Target, ATP synthase subunit delta from a Bacteroidales bacterium (possibly a single domain): MKGTKLAARYAKALFDFAQEKGEIEKVSKDILFINEVFHIYKDLRVTINCPVVRVDKKINILNAIFKSEISEISFRYLQLILRKKREVQITTICEEFVKLYKKYKNIITLNIYSPFTLDEKTLDNVKQKIKAFTQAEVEVITHIKRGLIGGLAFKFDDYYMDLSVKKQLDNIKKELVDKSYQSNF

Starting design, a 71-residue minibinder: MSEEVFEELKEIFEEYGEGEMRLLALVVRYQMDKGLSDERALEIVRRVKEESEGKSAEELYERLKRALEAQ

Backbone model:
């Protein structure tokens, strides 16, 4: 818990500094890149998080990997994290920064829960409807939930929508009534 | 990037010793910047690696950077 609060303060400090310097877009790209590398590259995580490895050696490793590919602000910030002995929190700091950036850019996360993989057309249609409703950019994350019999569920912000079999059956019932009226024409 | 493709890239870059980490990070960076699929990124790496046999890690880095940036 204390580590998460401290990570948020580190992320906020970087975010405010980057915004003040007019480099928020550049720094946010760097943060996404750094976060991805730390997530996928286990050998890097093990080495950087090793307490017996000297700080100057950790700095040299990050210099070799990142210095030529990220902004000076972002690189100096990595050095600061290492000098403050917060390297265990690097991914948490990056994730807190991404939260701040998404709020700044008015990006919402749409979680779609489905028993099966949805086709791209259905995903795009839902994305566009939510985008129109919220007036925000929409990031879609799909989850496979085999226990969701005959339906979909959506979660974004405080809204939860259930498009289960019951709701689909109710919609089919309405369509059949409407078609019956049209058929009597 | 899938873990499977990342491990394949590690195997390709393994011979470059300390240069491995830098080469891997470069590929990750440009895949993210260019929106490349895992398959396209791997294809570019294999082509450039084959063309760069016998070259140093630094020479491979520069050639790979140019190829990825041109995407």
């Amino acid at each position: 818990m204390k580590g998460t609060k401290l990570a948020a303060r580190y992320a906020k400090a970087l975010f405010d500094f980057a915004q003040e310097k007019g480099e928020i877009e550049k720094v946010s790209k760097d943060i996404l890149f750094i976060n991805e590398v730390f997530h996928i590259y286990k050998d890097l995580r093990v080495t950087i998080n090793c307490p017996v490895v000297r700080v100057d050696k950790k700095i040299n490793i990050l210099n070799a990997i990142f210095k030529s590919e990220i902004s000076e602000i972002s690189f100096r910030y990595l050095q600061l994290i290492l000098r403050k002995k917060r390297e265990v929190q690097i991914t948490t700091i990056c994730e807190e920064f991404v939260k701040l950036y998404k709020k700044y850019k008015n990006i919402i996360t749409l979680n779609i829960y489905s028993p099966f993989t949805l086709d791209e057309k259905t995903l795009d249609n839902v994305k566009q409807k939510i985008k129109a409703f919220t007036q925000a950019e929409v990031e879609v994350i799909t989850h496979i939930k085999r226990g969701l019999i005959g339906g979909l569920a959506f979660k974004f912000d405080d809204y939860y929508m259930d498009l289960s079999v019951k709701k689909q059956l109710d919609n089919i019932k309405k369509e059949l009534v409407d078609k019956s009226y049209q058929s009597n024409f | 990037m899938s873990e499977e493709v990342f491990e394949e890239l590690k195997e390709i870059f393994e011979e470059y010793g300390e240069g491995e980490m830098r080469l891997l990070a470069l590929v990750v960076r440009y895949q993210m910047d260019k929106g490349l699929s895992d398959e396209r990124a791997l294809e570019i790496v294999r082509r450039v690696k084959e063309e760069s046999e016998g070259k140093s890690a630094e020479e491979l880095y520069e050639r790979l950077k140019r190829a990825l940036e041109a995407q």

The site was mostly helical, with target residues L32, F33, V37, I40, Y41, A64 and I65 forming a hydrophobic surface alongside the acidic D30, E36, D43 and E69. The binder laid helix 2 against it, with further contacts from its N-terminus and helices 1 and 4.

Every structure and outcome here came from computational prediction, not measurement. Each variant was built on and compared with the baseline, the best design up to that point.

## Variant 1

A25S+R29M underperformed the starting design in silico by a wide margin. Both helix 2 residues had rested on target F33, and binder R29 had formed a salt bridge with target D30, which methionine cannot do. No reliable binding mode emerged, and the two effects could not be separated.

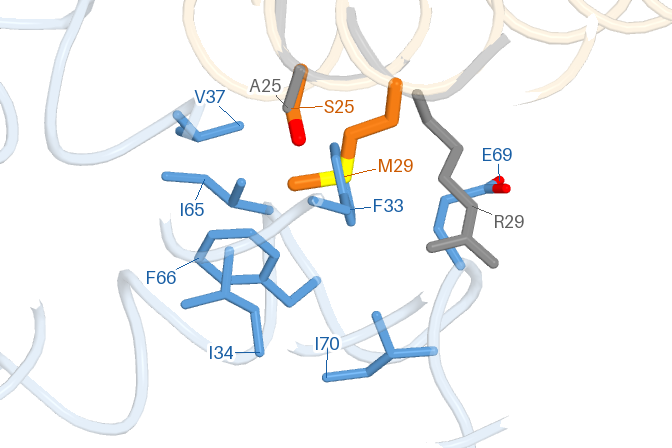
A25S+R29M overlaid on the baseline pose, with old side chains gray, new ones orange, and target residues, including F33, I65 and E69, blue. In every panel, a dashed line is a polar contact in that particular model; the description keeps to bonds found in a majority of the models.

## Variant 2

M1Y was computed to be strongly unfavorable. The binder's N-terminal methionine had leaned on target I40, and with tyrosine the binder could not be placed reliably. A rigid ring may have fitted less readily than a flexible chain.

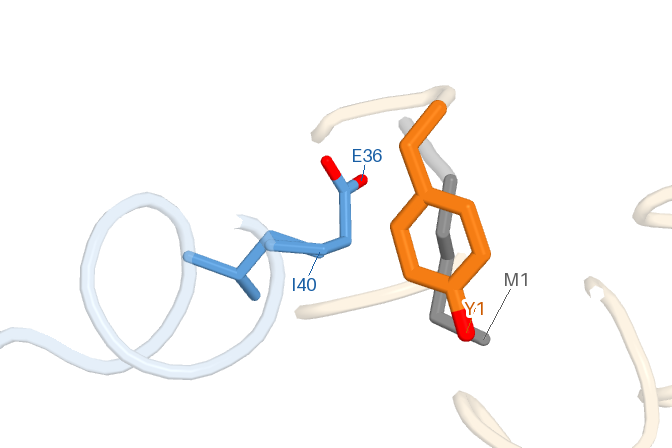
M1Y beside target E36 and I40.

## Variant 3

R29Q+K65R greatly underperformed in silico. Binder R29 had paired with target D30, and binder K65, on helix 4, with target E69. The new placement was uncertain. Arginine preserved lysine's charge, so neutral glutamine seemed the likelier cause.

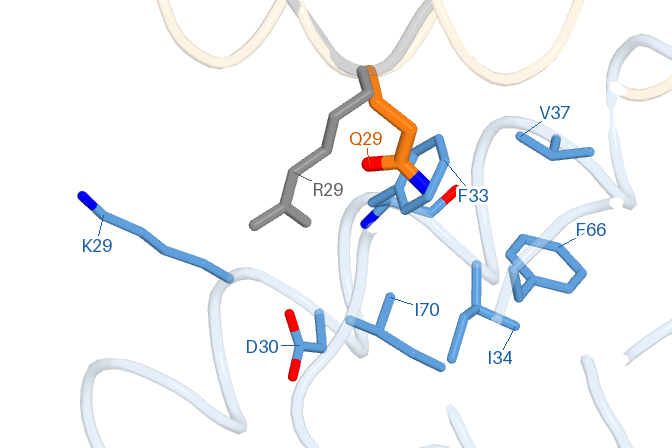
R29Q overlaid on the baseline pose, near target D30 and F33.

## Variant 4

On helix 2, R22F was computed to be highly unfavorable. The arginine had lain against target A64, whereas phenylalanine left the complex poorly defined. This position may have needed a flexible, polar side chain.

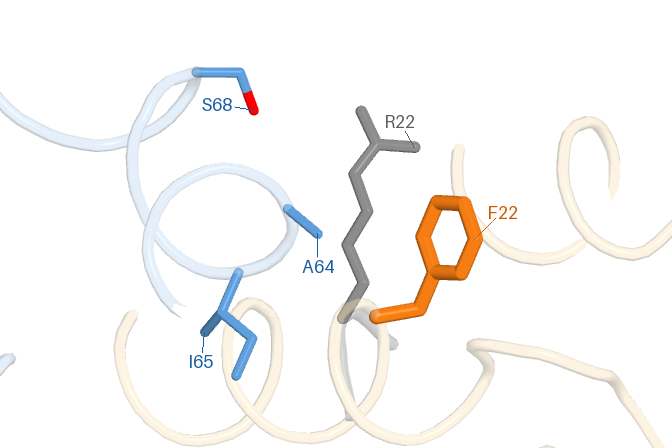
R22F overlaid on the baseline pose, near target A64, I65 and S68.

## Variant 5

Q31A+V45A outperformed the starting design in silico and became the baseline. Neither position, on helices 2 and 3, touched the target consistently before or after. Elsewhere, binder A25 gained contact with target I65, binder V28 traded target E36 and V37 for I40, and binder R29 added a hydrogen bond to the target E69 backbone. Binder Y61 lost its hydrogen bond to target S68. Small, helix-favoring alanines may have let helix 2 settle differently.

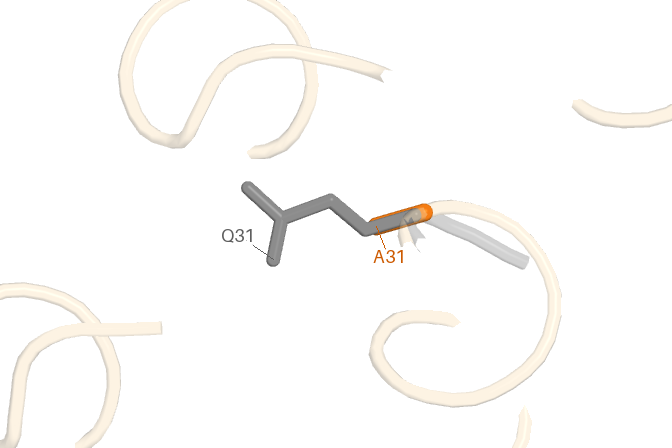
Q31A, with no target residue close enough to draw.

## Variant 6

E15D+R40K was computed to be favorable and was carried forward. Both substitutions, on helices 1 and 3, preserved charge, and neither the old nor the new residues steadily engaged the target. The contacts did not explain the gain.

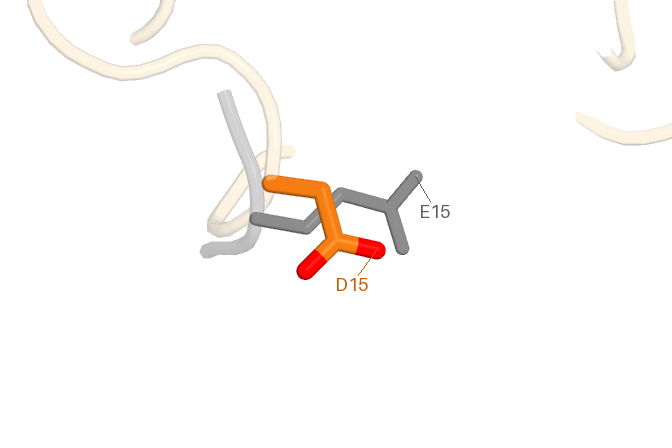
E15D, with no target residue nearby.

## Variant 7

With V28L+M32R, the design severely underperformed in silico. On helix 2, V28 had sat against target F33 and I40, and binder M32 against target L32, F33 and E36. No dependable arrangement remained, perhaps because extra bulk or charge disturbed this largely hydrophobic patch.

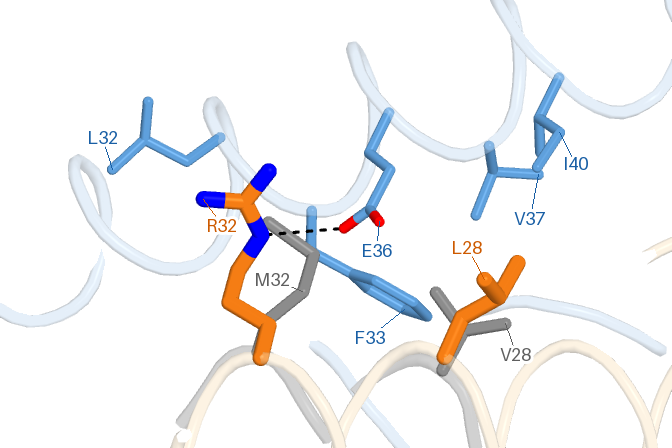
V28L+M32R near target L32, F33, E36 and I40.

## Variant 8

L9V+M32R was computed to be very unfavorable. The arginine still reached target L32 and formed a salt bridge with E36, but both it and binder V28 lost target F33. The charge pair may not have repaid the lost packing, although L9V, off the interface on helix 1, could also have contributed.

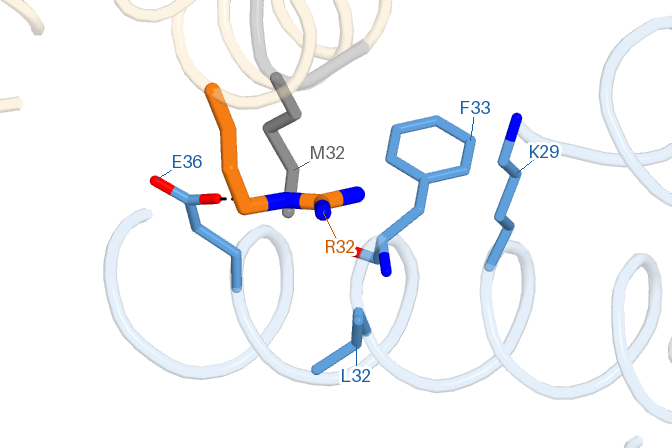
M32R near target L32, F33 and E36.

## Variant 9

A25S+M32N underperformed heavily in silico. Serine kept alanine's contact with target I65 and added a hydrogen bond to its backbone, but asparagine only grazed target L32, F33 and E36. It was probably too short and polar to replace methionine. Binder R22 also lost a hydrogen bond to target S68.

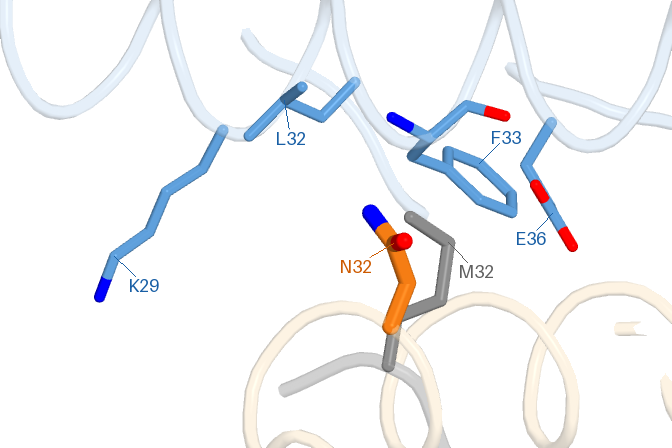
M32N near target L32, F33 and E36.

## Variant 10

The pair F6W+M32K was computed to be strongly unfavorable. Binder F6, on helix 1, had nestled against target I40 and Y41, while binder M32 covered target L32, F33 and E36. The prediction no longer settled on a placement, possibly because of the larger ring, the new charge or both.

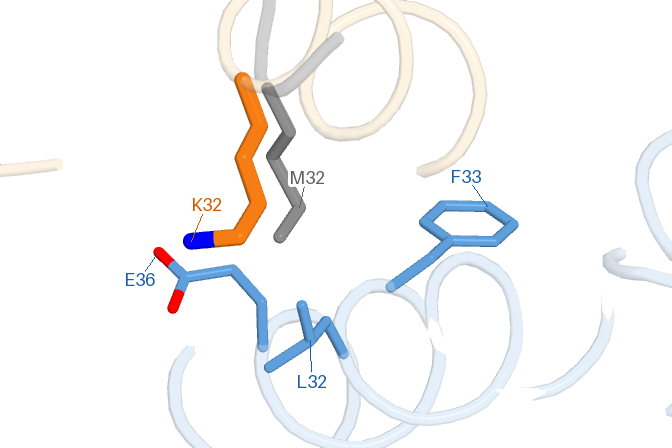
M32K near target L32, F33 and E36.

## Variant 11

E3L, on helix 1, greatly underperformed in silico. Leucine retained glutamate's contact with target I40 but gave up its salt bridge with target R45. Other contacts shifted too, with binder M1 leaving target I40 and binder A25 leaving target I65. The charge may have helped position the binder.

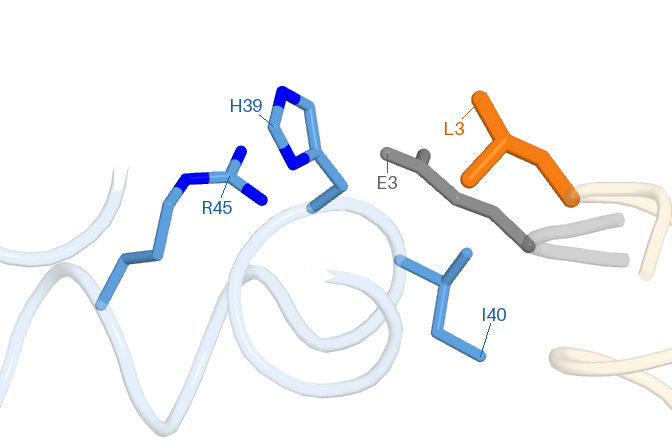
E3L near target H39, I40 and R45.

## Variant 12

E3S+R29Y was computed to be highly unfavorable. It removed the charges that had paired with target R45 and D30, and yielded no trustworthy complex. Tyrosine might stack on target F33, but could not reproduce arginine's salt bridge.

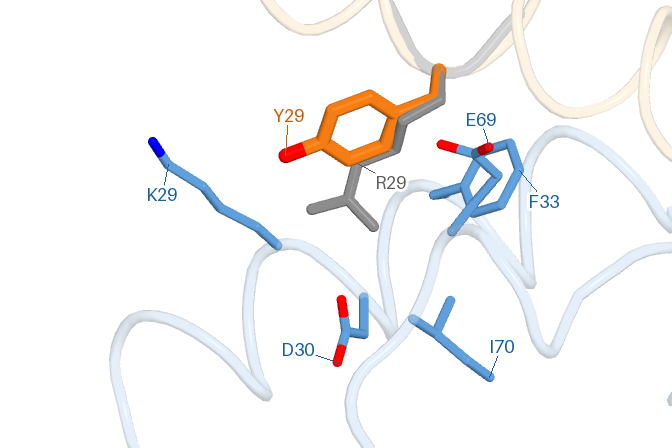
R29Y overlaid on the baseline pose, near target D30, F33 and E69.

## Variant 13

In silico, F6I+Y30N underperformed by a large margin. Binder F6 had contacted target I40 and Y41, whereas binder Y30, on helix 2, had only brushed target E69. The new placement was unreliable. Losing the rings may have harmed interface packing or the binder's own fold.

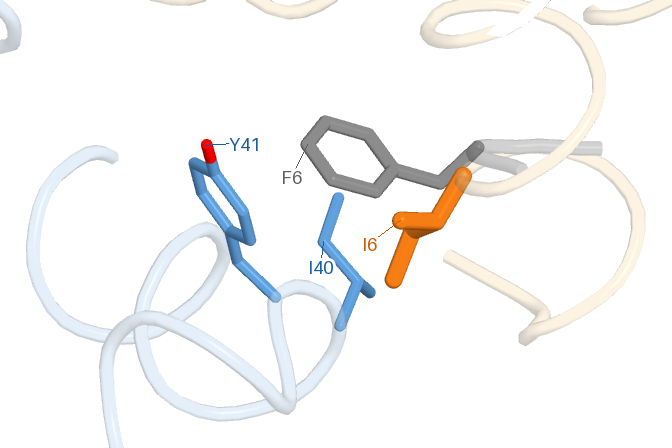
F6I overlaid on the baseline pose, beside target I40 and Y41.

## Variant 14

L26K+R29Y, both on helix 2, was computed to be very unfavorable. Binder L26 had skimmed target E69, while binder R29 had linked target D30, F33 and the E69 backbone. No clear binding mode survived, suggesting that a nearby lysine could not compensate for the arginine.

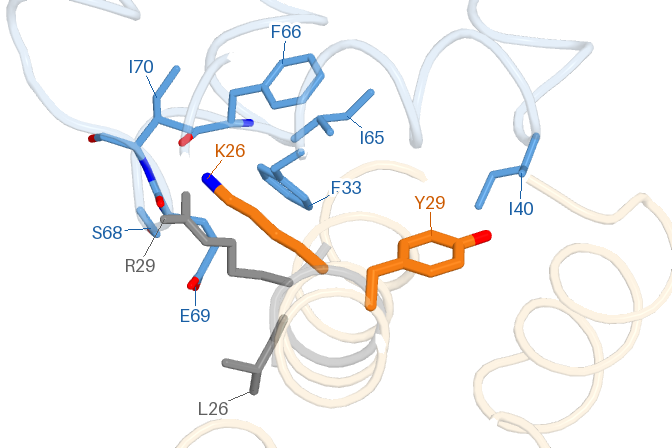
L26K+R29Y overlaid on the baseline pose, near target F33, I65 and E69.

## Variant 15

E20S outperformed the baseline in silico and was retained. Neither side chain at this helix 2 position made a lasting target contact, so direct interactions offered no explanation. Removing a negative charge may have eased repulsion from the acidic site.

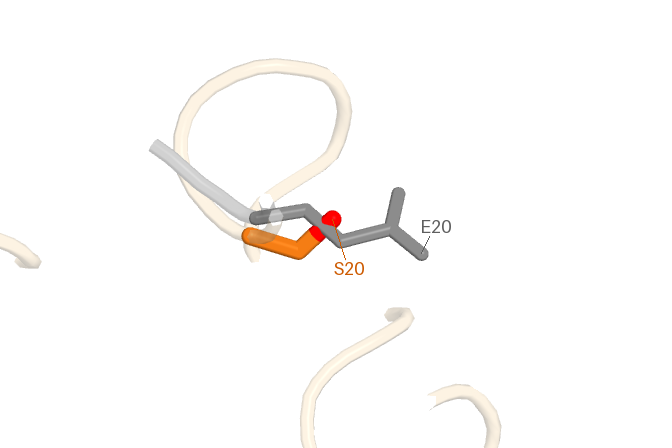
E20S, with no target residue within drawing range.

## Variant 16

R29N was computed to be strongly unfavorable. Arginine had paired with target D30, lain against F33 and E69, and hydrogen-bonded to the E69 backbone. Short, neutral asparagine gave no reliable placement. This single substitution isolated the importance of binder R29, which probably lay in both reach and charge.

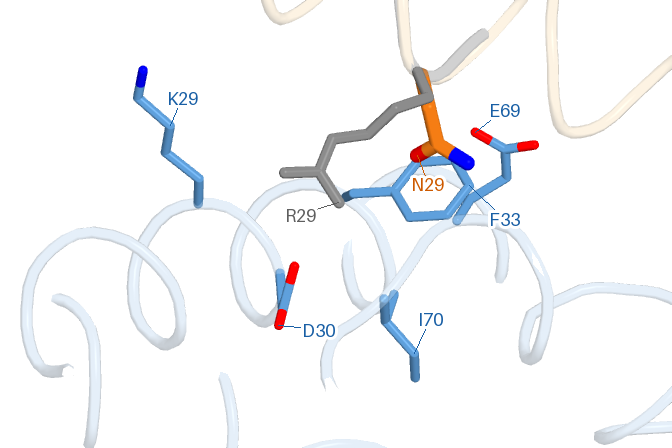
R29N overlaid on the baseline pose, near target D30, F33 and E69.

## Variant 17

K10S+R29K severely underperformed in silico. On helix 1, serine lost the salt bridge to target D43. The new lysine still touched target F33 and E69, but made neither the D30 salt bridge nor the E69 backbone hydrogen bond. Positive charge alone apparently did not reproduce arginine's contacts, though either substitution could have driven the decline.

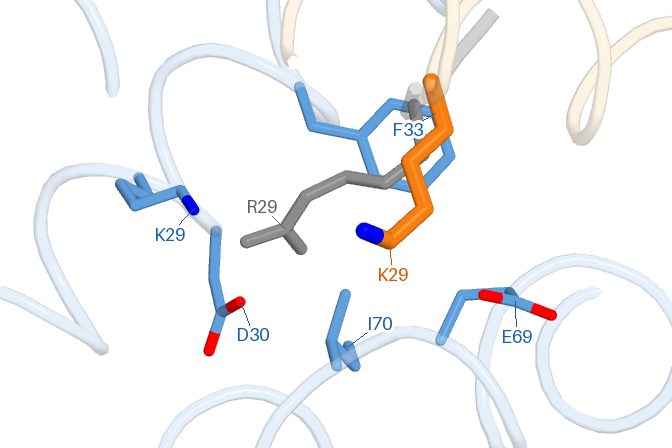
R29K near target D30, F33 and E69.

## Variant 18

F6Y+M32Q was computed to be highly unfavorable. Tyrosine preserved the contacts with target I40 and Y41, while glutamine replaced methionine's packing with hydrogen bonds to the backbone of target L32 and F33. Lost hydrophobic coverage was a plausible cause, but a cost from tyrosine's hydroxyl could not be excluded.

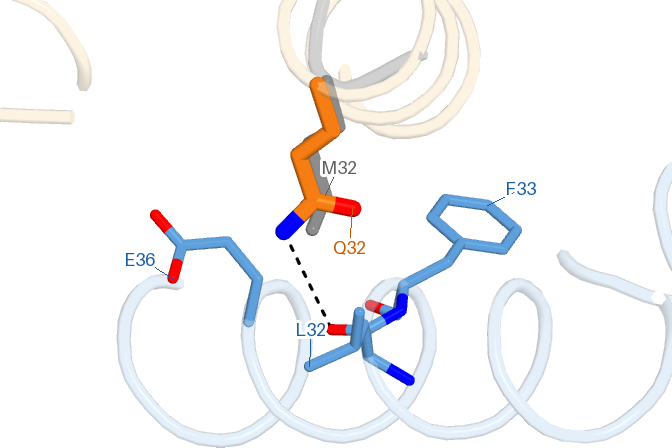
M32Q near target L32, F33 and E36.

## The final design and its lessons

The best design was variant 15, carrying E15D+E20S+Q31A+R40K+V45A: MSEEVFEELKEIFEDYGEGSMRLLALVVRYAMDKGLSDEKALEIARRVKEESEGKSAEELYERLKRALEAQ

It far outperformed the starting design in silico, and its interface was predicted with confidence. None of its substituted residues steadily touched the target.

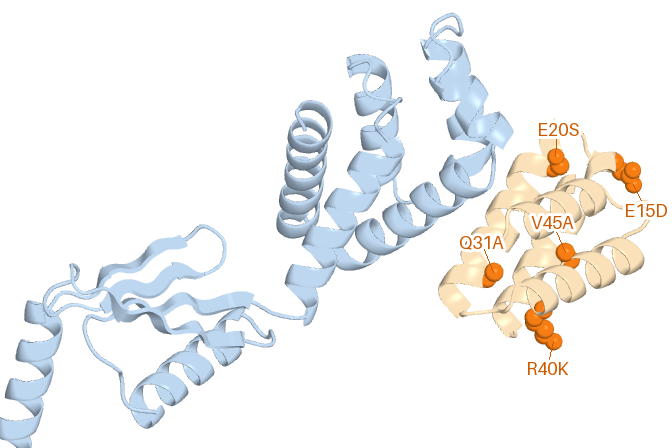
The final complex, with the target pale blue, the binder pale orange and side chains that differ from the start as orange spheres.

The predictions favored a hydrophobic center with polar anchors around it. The binder's center consisted of flexible M32 on target L32 and F33, compact V28 on target F33 and I40, aromatic F6 on target I40 and Y41, and nonpolar M21 and A25 on target I65. The best-supported anchor was binder R29, spanning target D30, F33 and E69. Single substitutions also supported keeping binder M1, E3 and R22, although the salt bridge from E3 to target R45 was absent from the final model. Binder K10 and Y61 supplied polar links to target D43 and E69, respectively, but were not tested individually.

The predictions disfavored aromatic rings at binder positions 1 and 22, leucine at 3, and every variant that replaced R29. Variants that replaced binder F6 or put a polar or charged residue at 32 also fared poorly, though always alongside another substitution. What the predictions favored was keeping the contact side chains intact and using smaller ones at selected positions outside the interface.